Researcher: The target is a zinc finger DksA/TraR C4-type domain-containing protein from Catellatospora: MNAEGETMTPETDAVDLTDLGRMLRQRHDDTAEQLRGLREQTGSVLAGESGSGDAADVGTLAVESSEQAALAAALAEQLARLRAAVARLDAGTFGVCERCGKQVPPVRLQVMPWVTHCVPCQSAAEKRR

The starting design is a 63-residue minibinder: DKKEIIKIFKKIFKSLNKIQKILFKIIKKYKNKKSSKLYKLLAKVIKLPDKVESILDKFLEEQ

Predicted starting complex, target first:
């Protein structure tokens, strides 16, 4: 219990890890529920879950399934970023740039707690194809 | 002023999250073809934070 790690940052007024952690977990849970609900809705339409229903409207379902699949992919990506941010918080590496190991600027973390890179490393990654 | 810019961007991200939640609430209530346009809109809304991130990063880089 008392073997928990010490605080990594000397100034917590710029980054309130407790509040950021609660916000990240809340957004993670909300996003996970949105994805689950979307997949259940898609499955219900395709499978006729209320019984051995007639799902013969395959053409219409195919168009909506494409839009739902794109939305599900976007949600899954968002969820993955949120899950990674929560894991970094739990591991004590929150705010540490994944590439260079330097501290991510507190202002960046305050606004976008899901980021994993400092600005220079993010810019370098964006320059690559 | 950098503190003002931070406050504005925090509000933008908070508003985007609220819009995402509202749109999913609407999609959950609709079960027919009207949902296709809502799915498109929501996919765009989910991608907006990436664009806002780029804009903020440019402000922070140019300080």
């Amino acid at each position: 219990m008392n073997a928990e790690g010490e605080t990594m940052t000397p100034e917590t007024d710029a980054v309130d890890l407790t509040d950021l952690g609660r916000m990240l977990r809340q957004r993670h849970d909300d996003t996970a529920e949105q994805l689950r609900g979307l997949r259940e809705q898609t499955g219900s339409v395709l499978a006729g879950e209320s019984g051995s229903g007639d799902a013969a409207d395959v053409g219409t379902l195919a168009v909506e399934s494409s839009e739902q699949a794109a939305l599900a992919a976007a949600l899954a990506e968002q969820l993955a970023r949120l899950r990674a941010a929560v894991a970094r918080l739990d591991a004590g590496t929150f705010g540490v740039c994944e590439r260079c190991g330097k501290q991510v600027p507190p202002v960046r973390l305050q606004v976008m707690p899901w980021v994993t890179h400092c600005v220079p490393c993010q810019s370098a990654a964006e320059k690559r194809r | 002023d950098k503190k003002e810019i931070i406050k504005i961007f925090k509000k933008i991200f908070k508003s985007l999250n609220k819009i995402q939640k509202i749109l999913f609430k609407i999609i959950k209530k609709y079960k027919n073809k009207k949902s296709s346009k809502l799915y498109k809109l929501l996919a765009k809304v989910i991608k907006l934070p990436d664009k806002v991130e780029s804009i903020l990063d440019k402000f922070l880089e140019e300080q």

Where does it sit?

Modeller: Its two helices span the target's helical surface around Gln34, Leu71 and Gln78, and a patch including Val107, Val111, Met112 and Trp114. All structures and binding changes here are computed predictions, not laboratory measurements. Substitutions are in the binder, and the partners they contact are target residues. Each step starts from the current lead and is kept only if the prediction improves.

Researcher: Binder Phe24 rests against target Gln34, Leu71 and Leu75. What does F24Y do?

Modeller: Predicted affinity is higher, making this the current lead. Tyr24 keeps Gln34 but loses both leucines. A hydroxyl may suit this partly polar spot, though the contacts don't explain the gain.

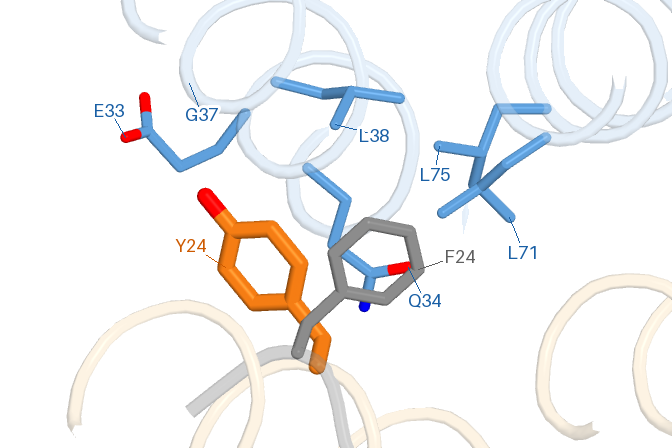
F24Y near target Gln34, Leu71 and Leu75, with the old side chain gray, the new one orange and target residues blue. Dashes in these pictures mark polar contacts in a single prediction; the description keeps to bonds found in a majority of the models.

Researcher: What about K31H, K40F, D50Q and S54K? Lys31 meets Gln41, Lys40 grazes Glu67, Asp50 pairs with Arg81 near Glu77, and Ser54 brushes Glu126.

Modeller: Predicted affinity is about the same. His31 and Lys54 keep their predecessors' contacts, while Phe40 finds no steady partner. Gln50 sheds both the repulsion from Glu77 and the salt bridge to Arg81, which may cancel out.

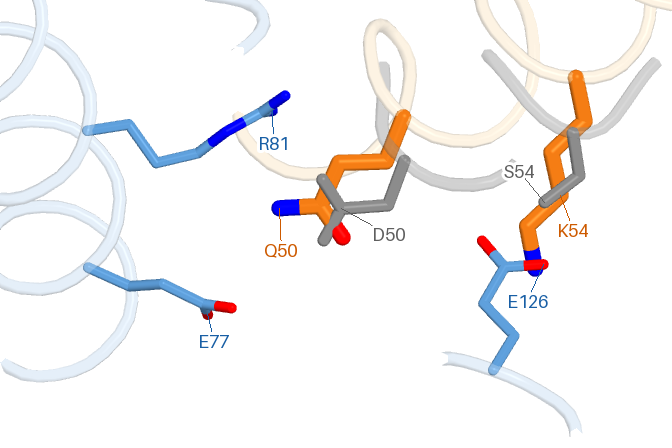
D50Q and S54K with target Glu77, Arg81 and Glu126.

Researcher: Leu60 only just reaches target Val119. How does L60F fare?

Modeller: It makes little difference to predicted affinity. The larger ring lies against Val107 and Arg108, but binder Tyr39 loses its hydrogen bond to Gln41, possibly offsetting that.

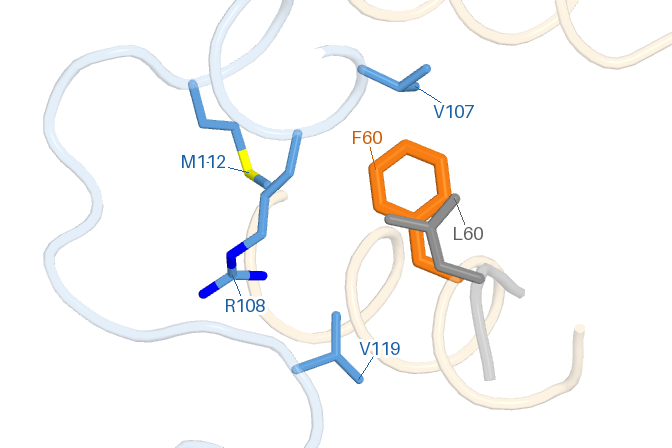
L60F among target Val107, Arg108 and Val119.

Researcher: And A43L, where alanine sits against target Leu71?

Modeller: The design is neither a better nor a poorer predicted binder. Leu43 adds Ala70 and binder Ser36 bonds to Glu67, while binder Ile46 loses Gln78. The extra bulk seems merely to redistribute contact.

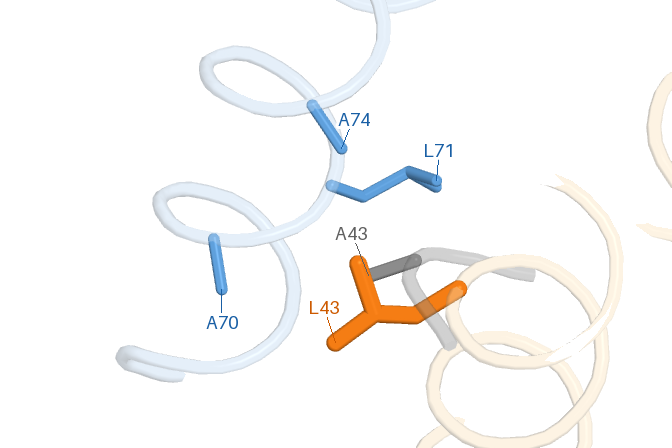
A43L beside target Ala70, Leu71 and Ala74.

Researcher: Take Y24V, Y39F, K40T and A43S. Tyr24 meets Gln34, Lys40 grazes Glu67 and Ala43 meets Leu71. Tyr39 hydrogen-bonds to Gln41 and Gln68 and lies along Glu67 and Leu71.

Modeller: Predicted affinity is lower. Val24 adds Leu38, but Phe39 lacks the hydroxyl for those bonds, Thr40 has no steady partner and Ser43 hardly reaches Leu71. Lost polar contacts and looser packing may both contribute.

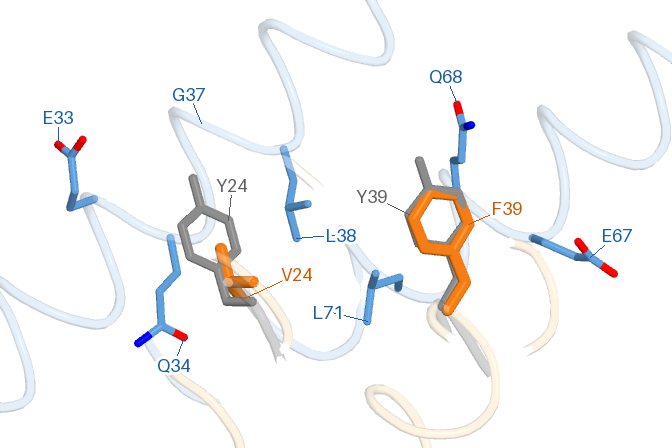
Y39F and Y24V with target Gln34, Leu38, Gln68 and Leu71.

Researcher: What of I26L, S36K, A43L and D57N? Ile26 has no steady partner, Ser36 brushes Glu67 and Ala43 meets Leu71. Asp57 pairs with Arg108, touches Val119 and sits near the like-charged Glu126.

Modeller: Predicted affinity holds roughly level. Lys36 settles against Glu67, Leu43 shifts to Ala70, and neutral Asn57 hydrogen-bonds to Arg108. Any benefit may be balanced by binder Tyr39 losing Gln41 and binder Ile46 losing Gln78.

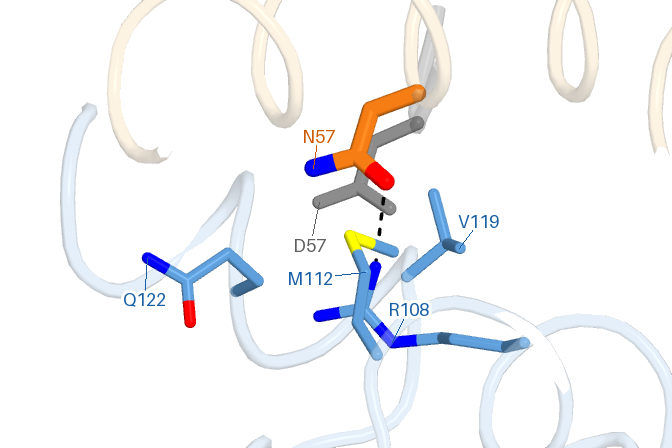
D57N near target Arg108, Val119 and Gln122.

Researcher: Lys10 lies against target Gln110 and Val111. What follows from K10I?

Modeller: An equivalent predicted binder, more or less. Ile10 keeps both partners, suggesting that a carbon chain serves here with or without a charge. Elsewhere, hydrogen bonds to target Gln41 and Trp114 disappear.

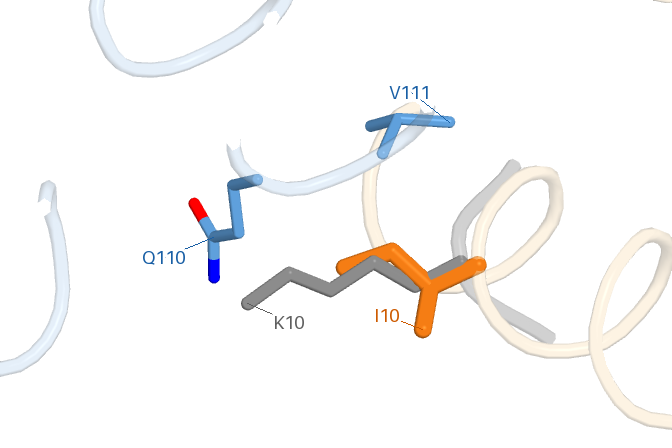
K10I beside target Gln110 and Val111.

Researcher: Consider I6V, S36K, Y39K and P49Q. Ile6 touches Val107 and Val111, Ser36 brushes Glu67, Tyr39 bonds to Gln41 and Gln68, and Pro49 has no steady partner.

Modeller: This is a better predicted binder and becomes the current lead. Val6 keeps only Val111, Lys36 meets Glu67, Lys39 preserves both hydrogen bonds, and Gln49 adds one to Gln78. Removing a proline may also steady the binder's second helix, though no single substitution can take the credit.

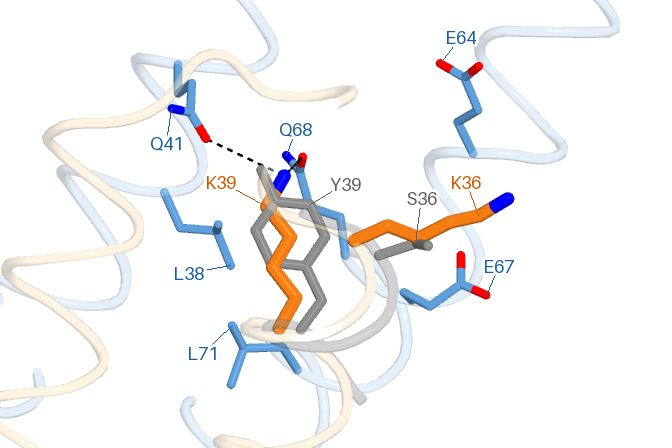
Y39K and S36K with target Gln41, Glu67, Gln68 and Leu71.

Researcher: Binder Ser35 makes no lasting contact. Does S35E change anything?

Modeller: Predicted affinity is essentially unchanged. Glu35 hydrogen-bonds to Gln41, but such a bond may do little more than replace one with water.

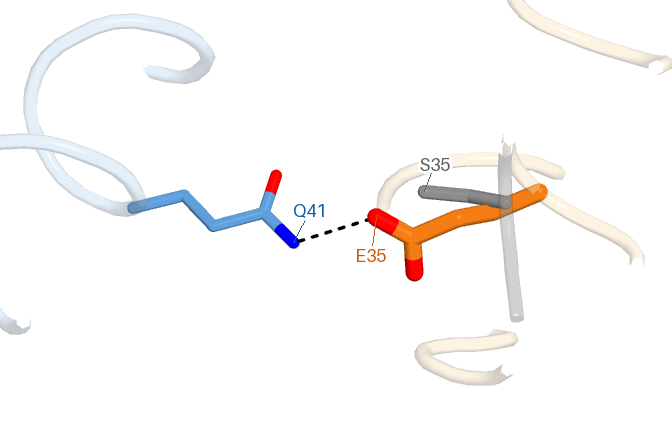
S35E beside target Gln41.

Researcher: How about Q20A, K40Y, D57S and E61I? Gln20 hydrogen-bonds to Gln34 and Gln78, Lys40 grazes Glu67, Asp57 pairs with Arg108 and touches Val119, and Glu61 has no steady partner.

Modeller: Predicted affinity is far lower. Ala20 cannot make those bonds, Ser57 trades its partners for Met112, and Tyr40 and Ile61 find little to hold. The binder's first helix also loses contacts with Val111 and Met112, so removing polar anchors may unsettle the hydrophobic packing.

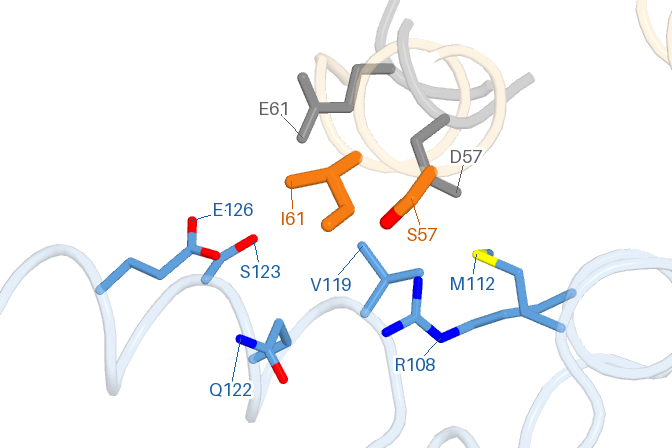
D57S and E61I with target Arg108, Met112, Ser123 and Glu126.

Researcher: And K14E, K21D, I46E and D57E? Lys14 brushes Arg27, Lys21 pairs with Asp30, Ile46 rests on Ala74 and Leu75, and Asp57 pairs with Arg108.

Modeller: That gives a much poorer predicted binder, with no reliable placement on the target. New contacts can't be read, but an acid facing Asp30 and a charge on the hydrophobic Ala74 and Leu75 are plausible causes.

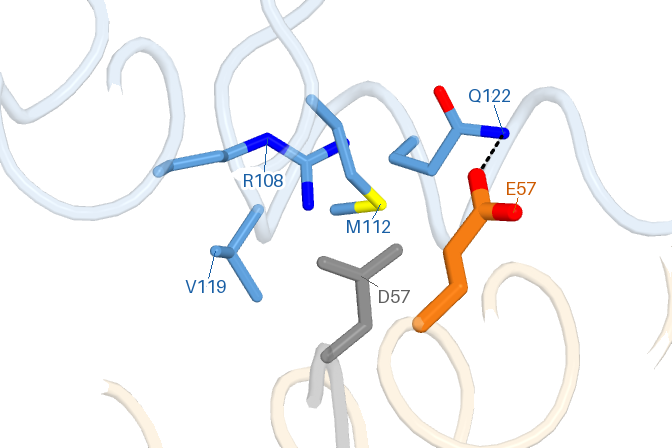
D57E with target Arg108, Met112 and Val119.

Researcher: What happens with S35E, K40R, D57N and L60F? Ser35 lacks a steady partner, Lys40 grazes Glu67, Asp57 pairs with Arg108, and Leu60 now meets Val107 and Arg108.

Modeller: Predicted affinity is higher, and all four enter the current lead. Arg40 forms a salt bridge with Glu67, Asn57 hydrogen-bonds to Arg108, Phe60 adds Val119, and Glu35 skims Gln41. Only K40R is new, and its salt bridge may help. The others appeared in neutral steps, but could still contribute in this combination.

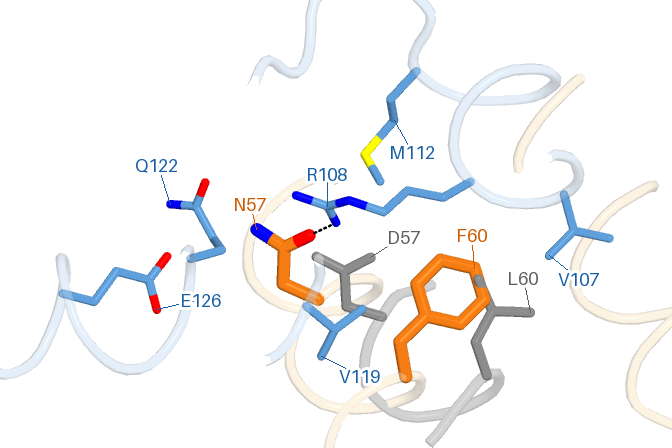
D57N and L60F among target Val107, Arg108 and Val119.

Researcher: Take F13Y, L42Y, I46Y and D50N. Phe13 nestles against Val111, Met112 and Trp114, Leu42 against Leu71, and Ile46 against Ala74 and Leu75. Asp50 lies near Glu77.

Modeller: The result is a far poorer predicted binder. Tyr42 bonds to Gln34, and Tyr46 and Asn50 to Arg81, but Tyr13 keeps only Trp114 and binder Gln20 loses its hydrogen bonds. The bulky tyrosines probably make their contacts at the expense of the existing fit.

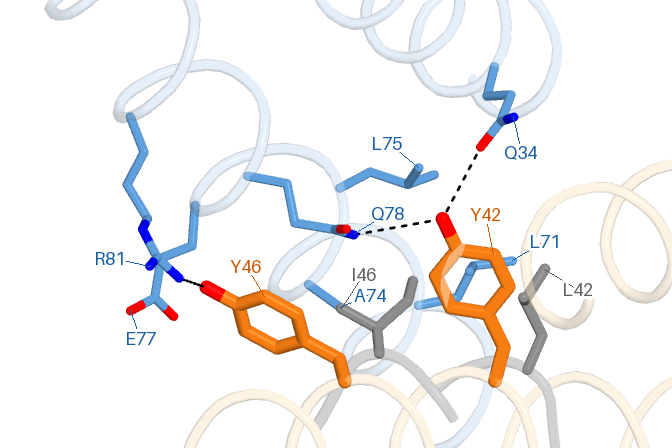
I46Y and L42Y with target Gln34, Ala74, Leu75 and Arg81.

Researcher: What about F9I, K36R, I46S and E61R? Phe9 brushes Val111, Lys36 meets Glu67, Ile46 covers Ala74 and Leu75, and Glu61 now touches Val119 and bonds to Ser123.

Modeller: Predicted affinity is much lower, and no trustworthy bound arrangement emerges. A small polar serine may leave Ala74 and Leu75 uncovered, but the cause isn't isolated.

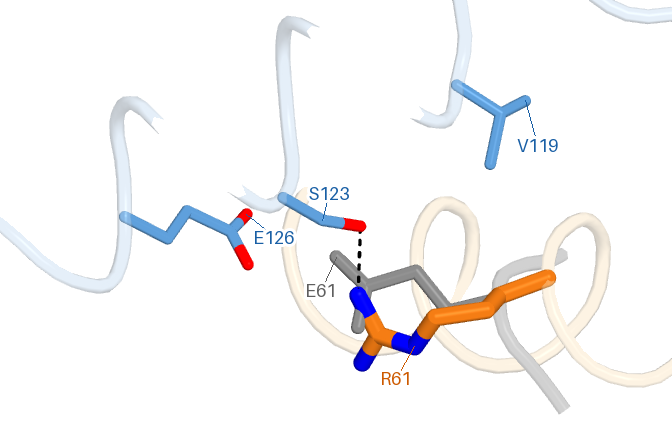
E61R with target Val119, Ser123 and Glu126.

Researcher: And Q20S, Y24T, K39S and F60L? Gln20 bridges Gln34 and Gln78, while Tyr24 meets Gln34 and now bonds to Glu33's backbone. Lys39 bonds to Gln68 and touches Leu71, and Phe60 covers Val107, Arg108 and Val119.

Modeller: This one is a poorer predicted binder. Ser20 and Thr24 both bond to Gln34, but the links to Gln78 and Glu33 go. Ser39 touches Gln68 without bonding, and Leu60 keeps the same partners. The shorter polar side chains seem to lack the reach.

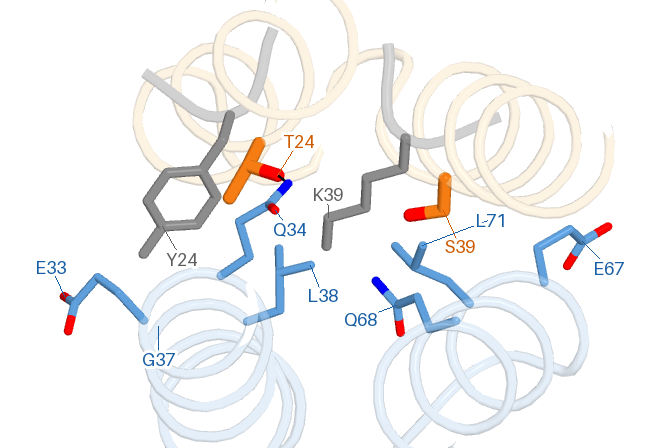
K39S and Y24T with target Glu33, Gln34, Gln68 and Leu71.

Researcher: Consider E35S, I46W, E53M and E61T. Glu35 skims Gln41, Ile46 covers Ala74 and Leu75, and Glu61 meets Val119 and Ser123. Glu53 pairs with Arg81, bonds to Trp114 and touches Met112.

Modeller: Predicted affinity is far lower, with the binder's position left uncertain. Tryptophan may be too large for that spot, and methionine cannot reproduce the glutamate's salt bridge.

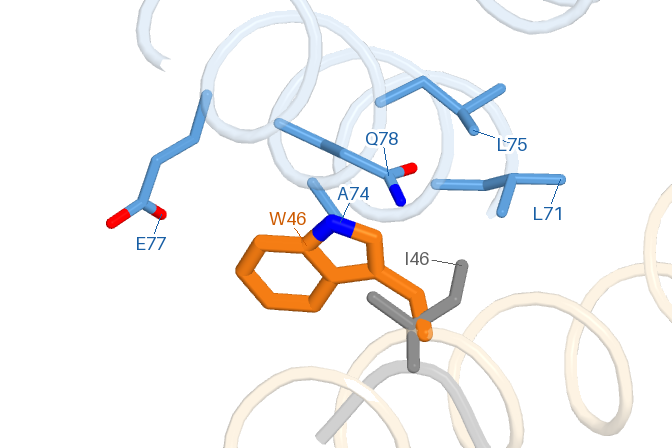
I46W with target Ala74, Leu75 and Gln78.

Researcher: How do N17S, Y24R, A43L and F60Y fare? Asn17 meets Arg27, Tyr24 holds Glu33 and Gln34, Ala43 meets Leu71, and Phe60 covers Val107, Arg108 and Val119.

Modeller: They make a much poorer predicted binder. Tyr60 keeps its partners and Leu43 adds Ala70, but Ser17 hardly reaches Arg27 and Arg24 loses Glu33. Binder Gln20 and Lys39 also lose their hydrogen bonds, suggesting a disturbance across the polar network.

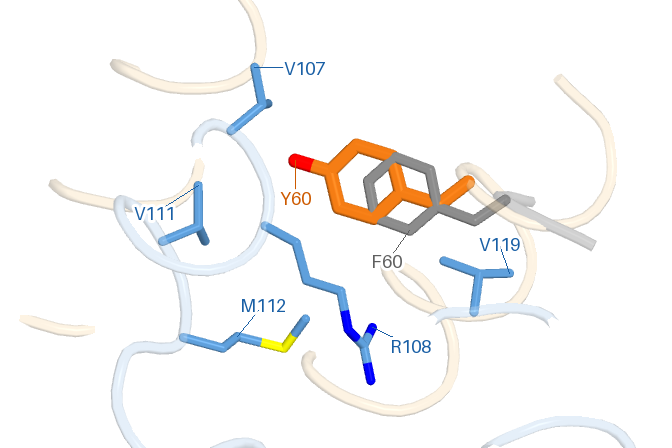
F60Y among target Val107, Arg108 and Val119.

Researcher: What of Q20H, E53V, L56Y and E61F? Gln20 bridges Gln34 and Gln78, and Glu53 engages Arg81, Met112 and Trp114. Leu56 rests on Val111 and Met112, and Glu61 on Val119 and Ser123.

Modeller: Predicted affinity ends up much lower. His20 keeps only Gln34, Val53 only Met112 and Tyr56 only Val111, while Phe61 stays in contact without a hydrogen bond. Losing the polar links to Gln78, Arg81 and Trp114 probably matters.

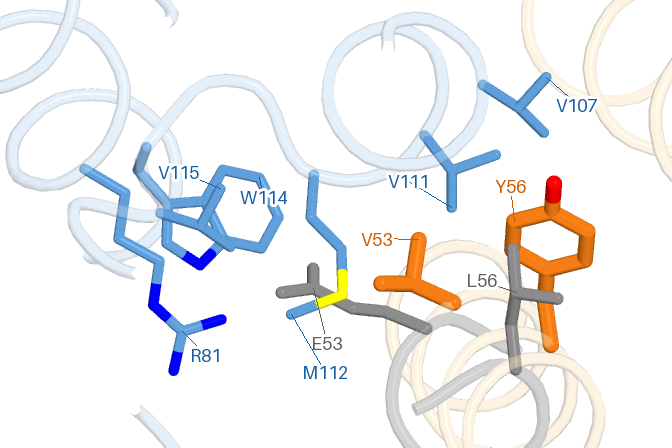
E53V and L56Y with target Arg81, Val111, Met112 and Trp114.

Researcher: And I5T, I12T, N17A and E61Q? Neither isoleucine has a steady target partner, Asn17 meets Arg27, and Glu61 touches Val119 and bonds to Ser123.

Modeller: Predicted affinity is higher, so this becomes the current lead. The threonines stay off the interface, Ala17 only grazes Arg27, and Gln61 keeps both neighbours without the bond. Binder Val6 gains Val107 and binder Tyr24 settles against Glu33. A subtle reseating may help, since the substituted residues' own contacts don't explain the gain.

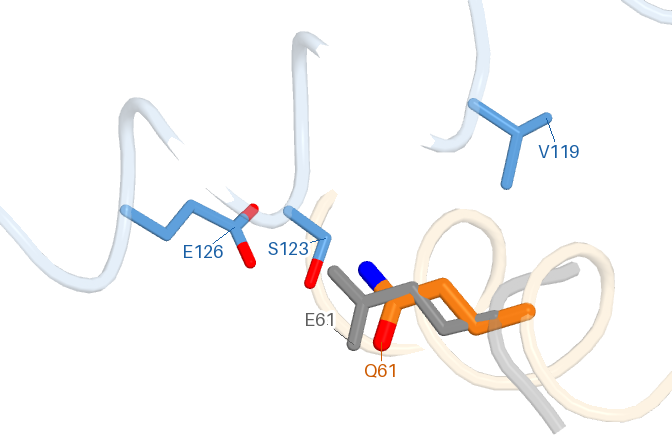
E61Q beside target Val119, Ser123 and Glu126.

Researcher: Which design is best overall?

Modeller: That one, a far better predicted binder than the start, with a confidently modelled interface. It carries I5T, I6V, I12T, N17A, F24Y, S35E, S36K, Y39K, K40R, P49Q, D57N, L60F and E61Q.

Its sequence is: DKKETVKIFKKTFKSLAKIQKILYKIIKKYKNKKEKKLKRLLAKVIKLQDKVESILNKFFQEQ

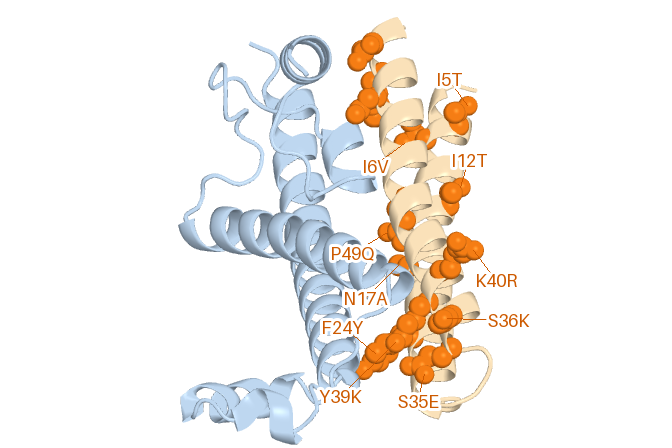
The final complex, with the target pale blue, the binder pale orange and side chains that differ from the start as orange spheres.

Researcher: What does this target want from a binder?

Modeller: The predictions favor hydrophobic side chains on two patches. Binder Phe13, Leu56 and Phe60 cover the region around target Val107, Val111 and Met112, while binder Leu42, Ala43 and Ile46 cover target Leu71, Ala74 and Leu75.

They also favor polar side chains with enough reach: binder Gln20 bridging Gln34 and Gln78, binder Glu53 holding Arg81 and Trp114, and a long hydrogen-bond donor at binder position 39 for Gln68. Tyrosine at binder position 24 is the only substitution that raises predicted affinity alone. Binder Arg40 facing Glu67, Gln49 in place of a helical proline, and neutral amides at 57 and 61 are favored only as parts of groups.

The predictions argue against shortening those polar side chains, putting an acid opposite target Asp30, or adding bulk that displaces existing hydrogen bonds. Every step that replaces binder Gln20, Tyr24, Ile46 or Glu53 lowers predicted affinity, though always alongside other substitutions. At binder position 46, that includes charged, small polar and large aromatic replacements, so a medium-sized aliphatic side chain is the favored choice.